A phenylalanine on a strand, with lysines and tyrosines nearby, marks this site on the target, a DUF3850 domain-containing protein from Vibrionaceae.

Target sequence: MKNHMLKIEAQFLTAVLAGKKPFEIRKNDRGYEVGDLVMMSDGSRWAKGKIGYITDYAQKPGYVVFSLEDISGGGV

The starting minibinder has 83 residues: DNNLAQDGLSQEEEVEIVADVAAQLLPEAKKNKKQKPKILRLIKALLTFMAYYIERNPGTPLGKEIKVKRKAYAKEAKKIAAQ

Predicted starting complex, target first:
Amino acid sequence: MKNHMLKIEAQFLTAVLAGKKPFEIRKNDRGYEVGDLVMMSDGSRWAKGKIGYITDYAQKPGYVVFSLEDISGGGV
Amino acid sequence: DNNLAQDGLSQEEEVEIVADVAAQLLPEAKKNKKQKPKILRLIKALLTFMAYYIERNPGTPLGKEIKVKRKAYAKEAKKIAAQ
Repeated sequence: MKNHMLKIEAQFLTAVLAGKKPFEIRKNDRGYEVGDLVMMSDGSRWAKGKIGYITDYAQKPGYVVFSLEDISGGGV
Repeated sequence: DNNLAQDGLSQEEEVEIVADVAAQLLPEAKKNKKQKPKILRLIKALLTFMAYYIERNPGTPLGKEIKVKRKAYAKEAKKIAAQ
């Protein structure tokens, strides 16, 4: 199990915290796996979740899409 | 901030990819009974974001395209969930 620390733009983090974006699309340069923890921050706020399902995106090689479960967040 | 490179996508690029992935996942959910609940949950997450994009971009050509796709994909996902 790995812990991934990601930068995310504020507008997308707002969507994550509002329950509108419980997934991420990322270049898989880190070996994302089911059960891994993901922490995302825009510099002020943060969100944390666990990868529940992950799949490659056939039309954009090297990218994955994964769901986030048990999302929590905070910050100013 | 060592984690970064993913900020290369625009909102338009992201919602297009989201729609493409949702379309890709629908037949996978139909075929994979063991993972079907998890795949459908991801599809639902993707559809939720498409709706969020539509709400913020109602008059744009892409917003209209995404609205048509979301409606079709939601119908198919509901059909698969009932199987």

Nothing here is measured, and both structures and outcomes are computed predictions. Each step alters the parent sequence, the best binder so far, and only improvements carry forward. Swaps are always in the binder, while three-letter names denote target residues unless marked otherwise.

## Step 1

Problem: Binder Asp1 touches Lys7, its Gln11 meets target Gln11 and Phe12, its Arg41 pairs with Glu69, and its Ala45 rests on Pro22. True or false: D1T, Q11T, R41E and A45V weaken binding.

Solution: True, predicted binding is far weaker. Valine adds Phe23, but the other positions' contacts fade. Placing an acid opposite Glu69 plausibly contributes.

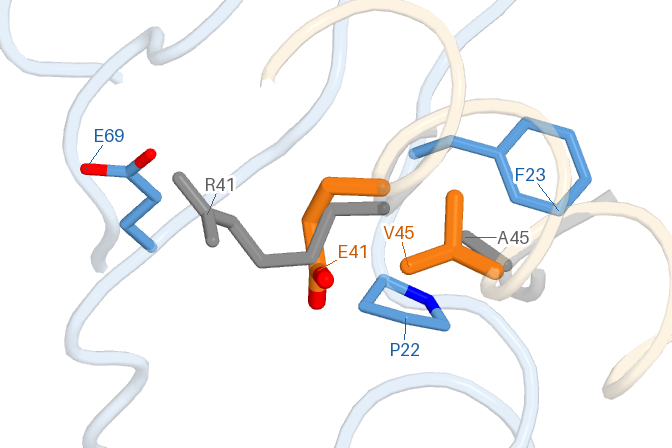
A45V and R41E, old side chains gray and new orange, with target Pro22, Phe23 and Glu69 in blue. Each close-up shows one of several predicted models, with close polar atoms joined by dashes; the description keeps to bonds found in a majority of the models.

## Step 2

Problem: Binder Leu4, in the opening loop, has no steady partner; its Tyr52, in helix 2, lies against Ala15 and Lys20. Can you tell whether L4G and Y52D damage the interface?

Solution: No, predicted binding benefits, and both carry forward. Aspartate forms a salt bridge with Lys20, which may help, though neither swap is tested alone.

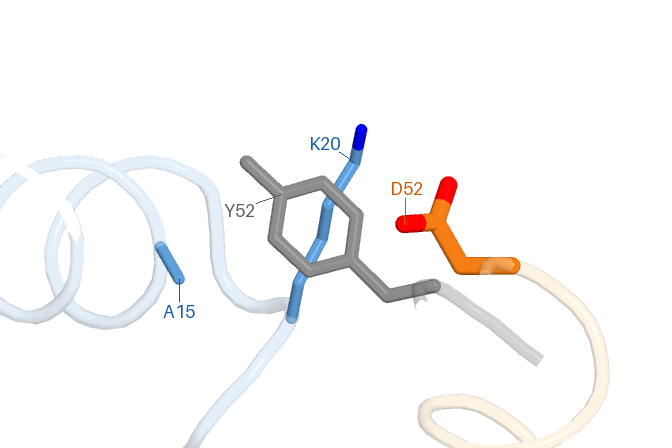
Y52D beside Ala15 and Lys20.

## Step 3

Problem: Binder Asp1 grazes Lys7 and Arg30, its Gly8 backbone bonds to Glu9, its Glu28 hydrogen-bonds to Tyr53 and Thr55, and its Leu46 touches Phe23. Do D1Q, G8R, E28H and L46F hurt or help?

Solution: They hurt predicted binding greatly. Arginine pairs with Glu9, histidine turns to Tyr57 and phenylalanine adds Val65, but the binder shifts, perhaps to accommodate the extra bulk.

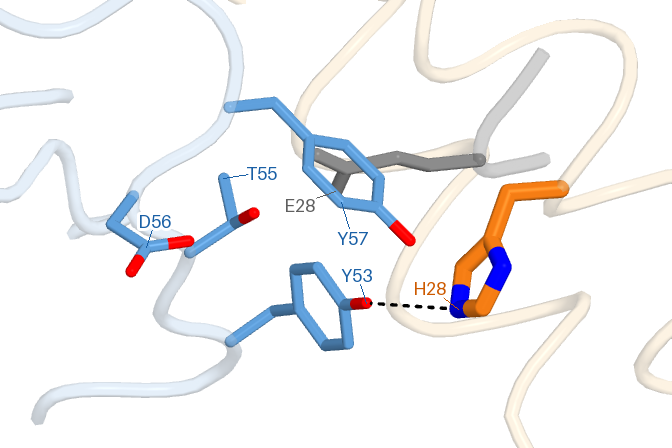
E28H with Tyr53, Thr55 and Tyr57.

## Step 4

Problem: Binder Asp20 hydrogen-bonds to Tyr57, and its Leu42 sits against Phe23 and Ser67. True or false: D20Y and L42H weaken binding.

Solution: True, modelled binding falls sharply. Position 20 loses its hydrogen bond, and histidine trades Phe23 for Tyr53. A polar ring may fit poorly where leucine sits.

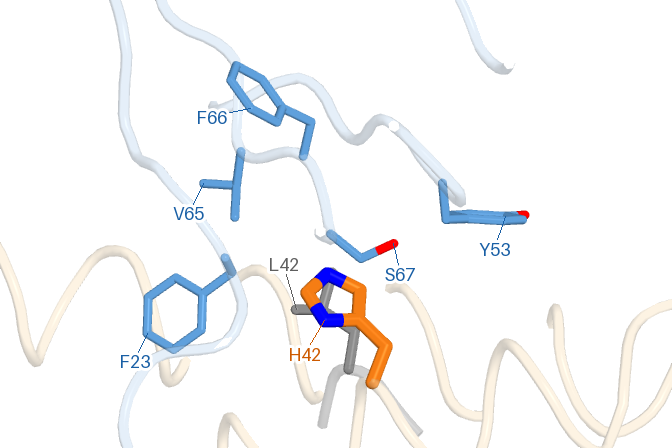
L42H among Phe23, Tyr53 and Ser67.

## Step 5

Problem: Binder Gly4 skims Lys7 and Arg26, while its Glu28 bonds to Tyr53 and Thr55. Would G4L and E28L damage the interface?

Solution: Yes, predicted binding suffers. Binder Leu4 reaches Lys7, but its Leu28 cannot hydrogen-bond to the two hydroxyl groups, a possible cause.

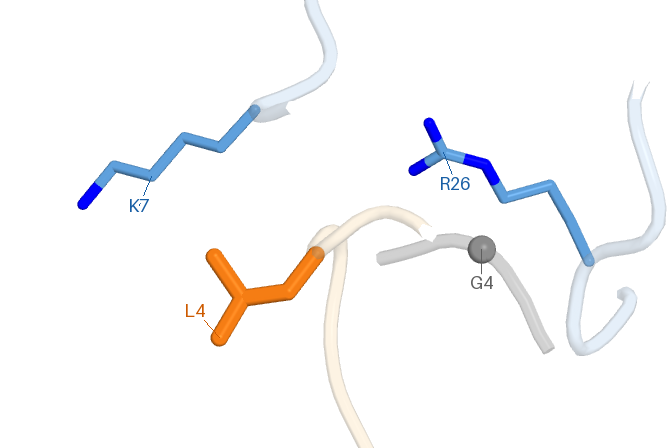
G4L near Lys7 and Arg26, with the old binder overlaid on the new pose.

## Step 6

Problem: Binder Asn2 hydrogen-bonds to Arg26, Lys27, Asp29 and Tyr32. Its Gln6 touches Phe12, and its Leu42 and Phe49 both meet Phe23. Do N2E, Q6E, L42H and F49Y hurt or help?

Solution: They hurt, by prediction. Tyrosine preserves the old ring's contacts, and binder Glu6 pairs with Lys21 but nears the like-charged Glu24. Position 2 loses its bonds and histidine leaves Phe23; either could matter.

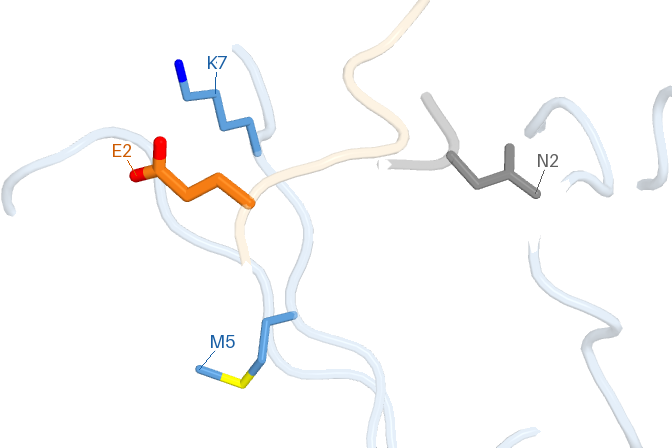
N2E near Met5 and Lys7, with the old binder overlaid on the new pose.

## Step 7

Problem: Binder Asn3 only brushes Lys7 and Arg26. True or false: N3E weakens binding.

Solution: True, computed binding weakens. Glutamate settles against Lys7, while contacts with Glu9, Phe12 and Gln59 disappear elsewhere. The cost may therefore be indirect.

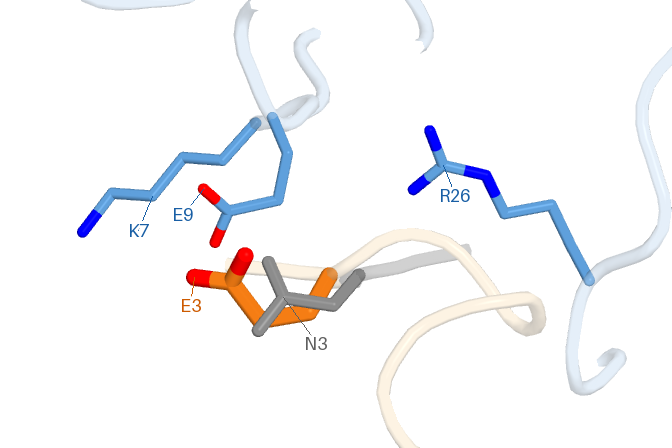
N3E with Lys7, Glu9 and Arg26.

## Step 8

Problem: Binder Glu14, in helix 1, leans on Phe12. Can you tell whether E14Q damages the interface?

Solution: No, predicted binding improves, and the swap joins the parent sequence. Glutamine touches both Phe12 and Ile25, although binder Asn2 loses hydrogen bonds. A neutral amide probably suits these nonpolar neighbours better than a charge does.

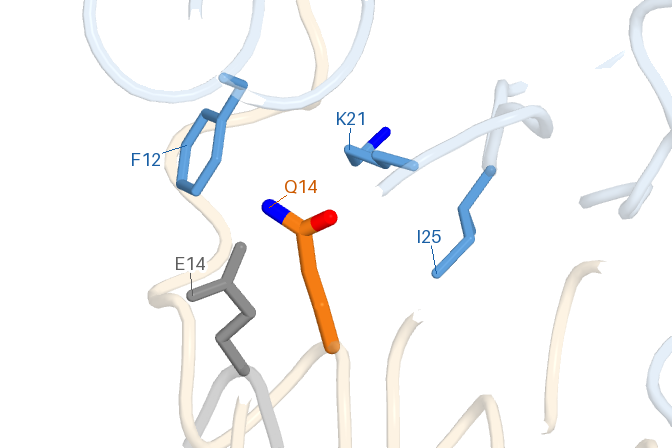
E14Q with Phe12, Lys21 and Ile25.

## Step 9

Problem: Binder Ala45, in helix 2, nestles against Pro22 and Phe23. Does A45W hurt or help?

Solution: It hurts modelled binding severely. Tryptophan adds Lys20, but binder Gln35 and Lys38 lose Tyr53. The large ring probably props the helix away from the target.

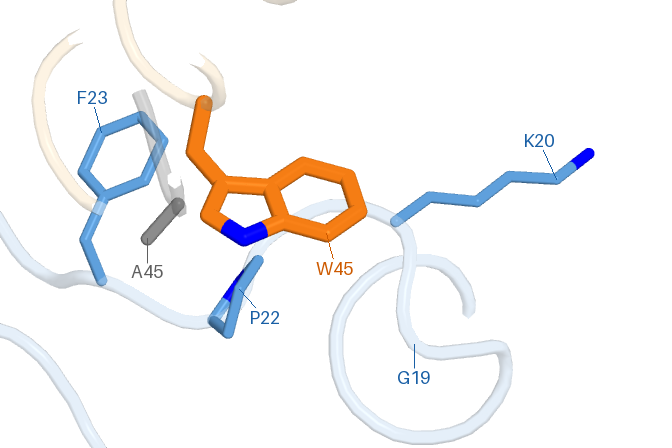
A45W against Lys20, Pro22 and Phe23.

## Step 10

Problem: Binder Gly4 and Asn32 lack steady partners, its Ala45 meets Pro22 and Phe23, and its Asp52 touches Lys20. True or false: G4L, N32D, A45G and D52Y weaken binding.

Solution: False, predicted binding strengthens, and all four carry forward. Leucine finds Met5, tyrosine covers Ala15 and Lys20, and position 32 stays free. Glycine may let helix 2 approach closer, since binder Phe49 gains a backbone hydrogen bond with Lys20, but no single swap can take credit.

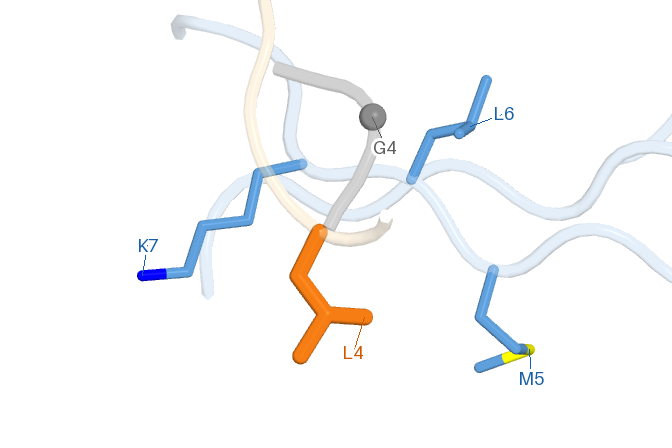
G4L by Met5, Leu6 and Lys7, with the old binder overlaid on the new pose.

## Step 11

Problem: Binder Leu4 touches Met5, its Gln6 skims the surface around Lys7, and its Asp7 and Asp20 bond to Lys27 and Tyr57 respectively. Would L4S, Q6S, D7G and D20N damage the interface?

Solution: No, predicted binding holds, so the parent sequence stays. Positions 4 and 7 let go, and asparagine bonds to Gln59 instead. These loop contacts appear dispensable.

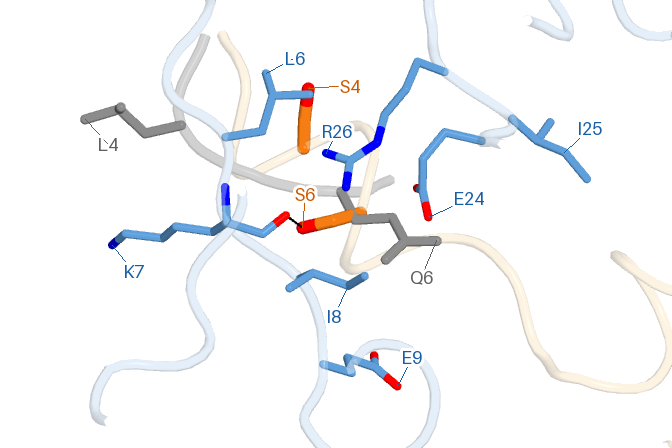
Q6S and L4S near Lys7, Glu9 and Arg26.

## Step 12

Problem: Binder Leu4 rests on Met5. Does L4N hurt or help?

Solution: Neither, by prediction. Asparagine leaves Met5 and only grazes Lys7 and Arg26, suggesting that the nonpolar contact is worth little.

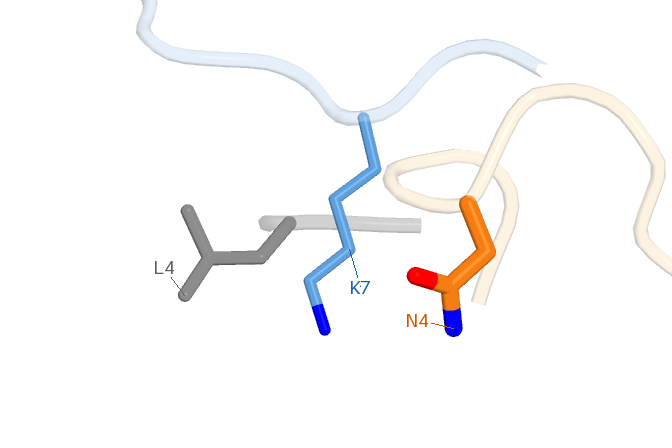
L4N near Lys7, with the old binder overlaid on the new pose.

## Step 13

Problem: Binder Gln6 brushes the Lys7 region, its Asp7 meets Lys27 and Tyr63, its Arg41 pairs with Glu69, and its Gly45 skims Pro22 and Phe23. True or false: Q6E, D7G, R41K and G45A weaken binding.

Solution: False, computed binding barely shifts. Glutamate touches Lys7, lysine keeps the Glu69 salt bridge, and alanine fits against Pro22 and Phe23. Preserving charge at 41 and smallness at 45 seems sufficient.

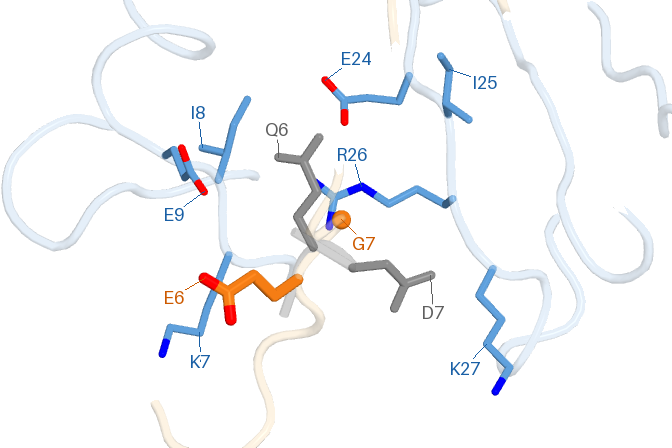
Q6E and D7G near Lys7, Arg26 and Lys27.

## Step 14

Problem: Binder Gln14 meets Phe12, Lys21 and Ile25, and its Gln35 touches Tyr53. Its Phe49 covers Lys21 and Phe23, and its Tyr52 covers Ala15 and Lys20. Would Q14F, Q35V, F49E and Y52W damage the interface?

Solution: Yes, predicted binding suffers badly. The binder cannot be placed reliably, so contacts offer no explanation. Replacing the ring beside Phe23 with a charge is one suspect.

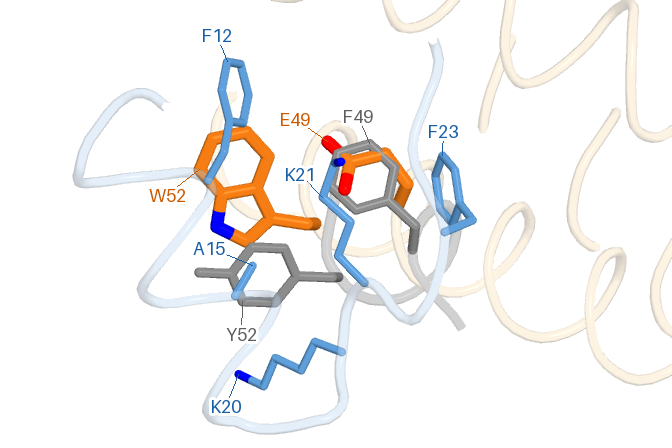
F49E and Y52W with Ala15, Lys20, Lys21 and Phe23.

## Step 15

Problem: Binder Asp7 contacts Lys27 and Tyr63, and its Gln11 lies on Phe12. Do D7G and Q11E hurt or help?

Solution: Neither, as modelled. Glycine gives up the loop contacts, while glutamate keeps Phe12, probably because it shares glutamine's shape.

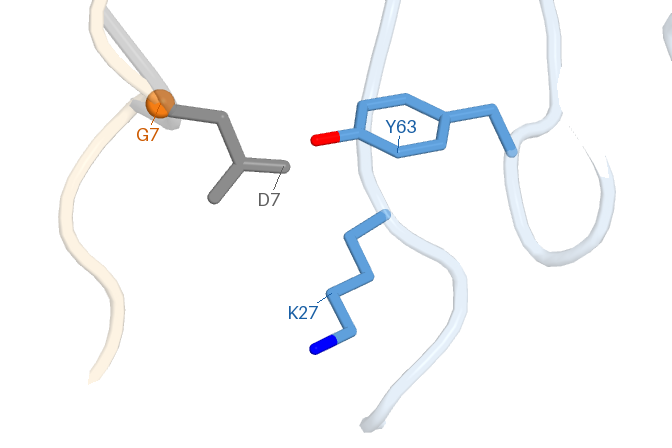
D7G beside Lys27 and Tyr63.

## Step 16

Problem: Binder Leu4 contacts Met5. True or false: L4I weakens binding.

Solution: False, expected binding hardly moves. Isoleucine lies along Met5, Leu6 and Lys7 and adds a backbone hydrogen bond. The cost of ordering a flexible loop may offset these contacts.

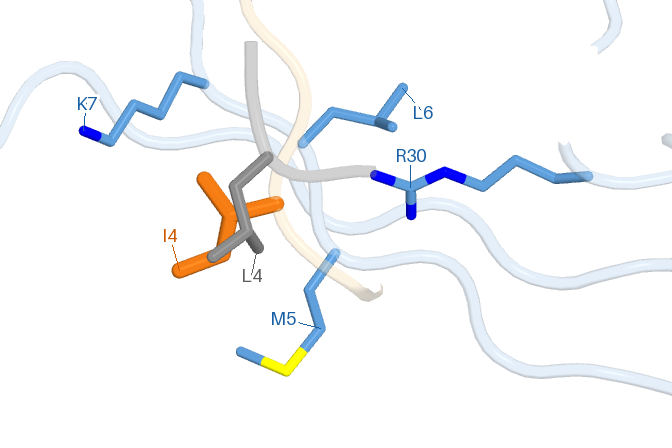
L4I along Met5, Leu6 and Lys7.

## Step 17

Problem: Binder Gln6 hovers near Lys7, Glu9 and Arg26. Can you tell whether Q6R damages the interface?

Solution: No, predicted binding holds. Arginine leans on Lys7 without forming a salt bridge to Glu9, so its charge probably remains in water.

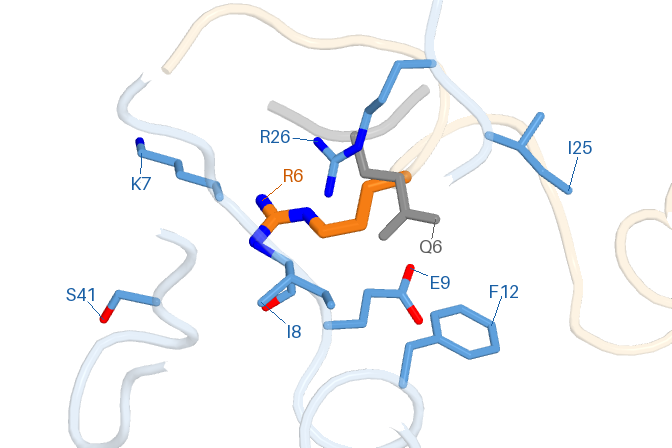
Q6R near Lys7, Glu9 and Arg26.

## Step 18

Problem: Binder Asp7 meets Lys27 and Tyr63, and its Leu42 presses on Ser67. Do D7M and L42S hurt or help?

Solution: They hurt computed binding greatly. Methionine makes only glancing contact, serine moves to Tyr53, and binder Gln35 loses that ring. Since position 7 tolerates glycine, losing leucine's nonpolar bulk is the likelier cause, though it is not isolated.

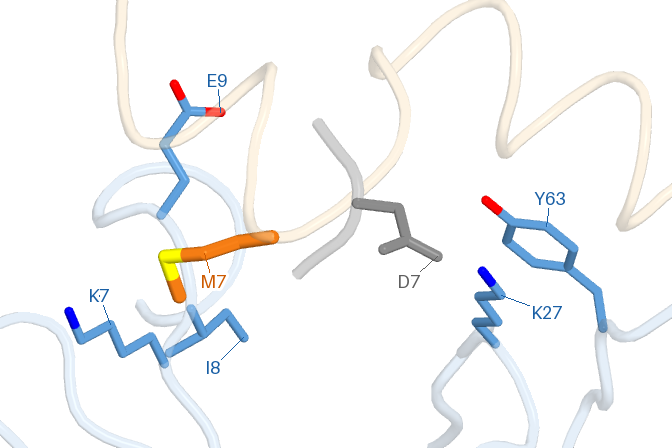
D7M near Glu9, Lys27 and Tyr63.

## Step 19

Problem: Binder Asp7 contacts Lys27 and Tyr63; its Gln14 touches Phe12 and Ile25 and hydrogen-bonds to Lys21. True or false: D7I and Q14R weaken binding.

Solution: True, predicted binding is much weaker. Isoleucine retains only Tyr63, and arginine only Phe12. Arginine cannot accept lysine's hydrogen bond and may be repelled by it, though either swap could contribute.

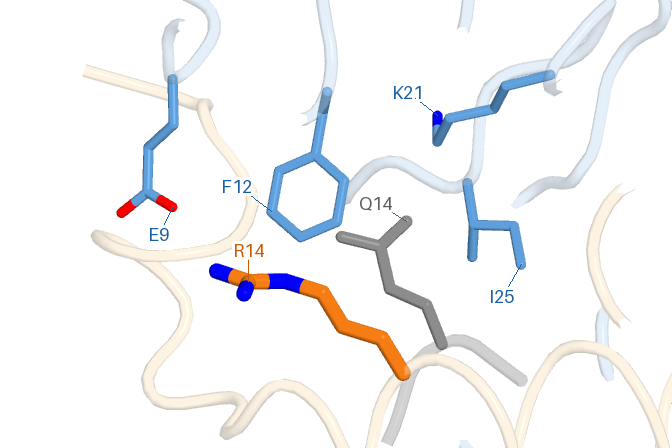
Q14R with Phe12, Lys21 and Ile25.

## What the predictions favor

The best design comes from step 10 and is predicted to bind far better than the start. Its net swaps are E14Q, N32D and A45G, since positions 4 and 52 return to their original residues.

Final sequence: DNNLAQDGLSQEEQVEIVADVAAQLLPEAKKDKKQKPKILRLIKGLLTFMAYYIERNPGTPLGKEIKVKRKAYAKEAKKIAAQ

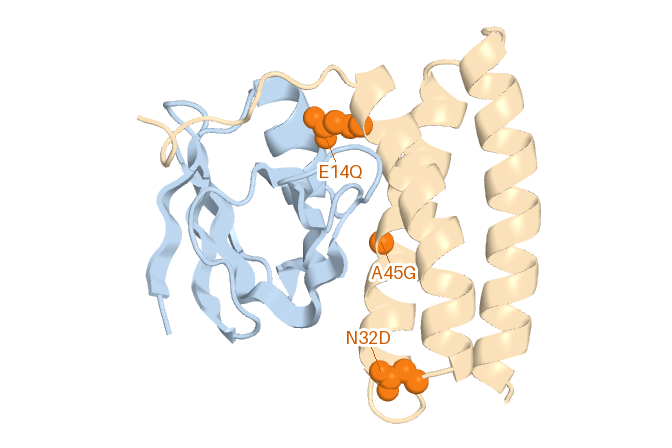
The final complex, target pale blue and binder pale orange, with side chains that differ from the start as orange spheres.

The predictions favor two helices presenting nonpolar side chains to the target's strands. Binder Val18, Leu46 and Phe49 gather around Phe23, with binder Leu42 nearby on Ser67. Position 14 does best with neutral glutamine, which touches Phe12 and Ile25 while bonding to Lys21. Position 45 suits glycine or alanine, and position 41 a positive charge facing Glu69. Loop positions 4, 6 and 7 accept several substitutions without gain.

The clearest thing to avoid is bulk at 45, and glutamate at 3 also lowers predicted binding. Combined swaps argue less directly against polar residues at 42, acids at 41 or 49, large side chains at 14, and replacing the binder's Glu28.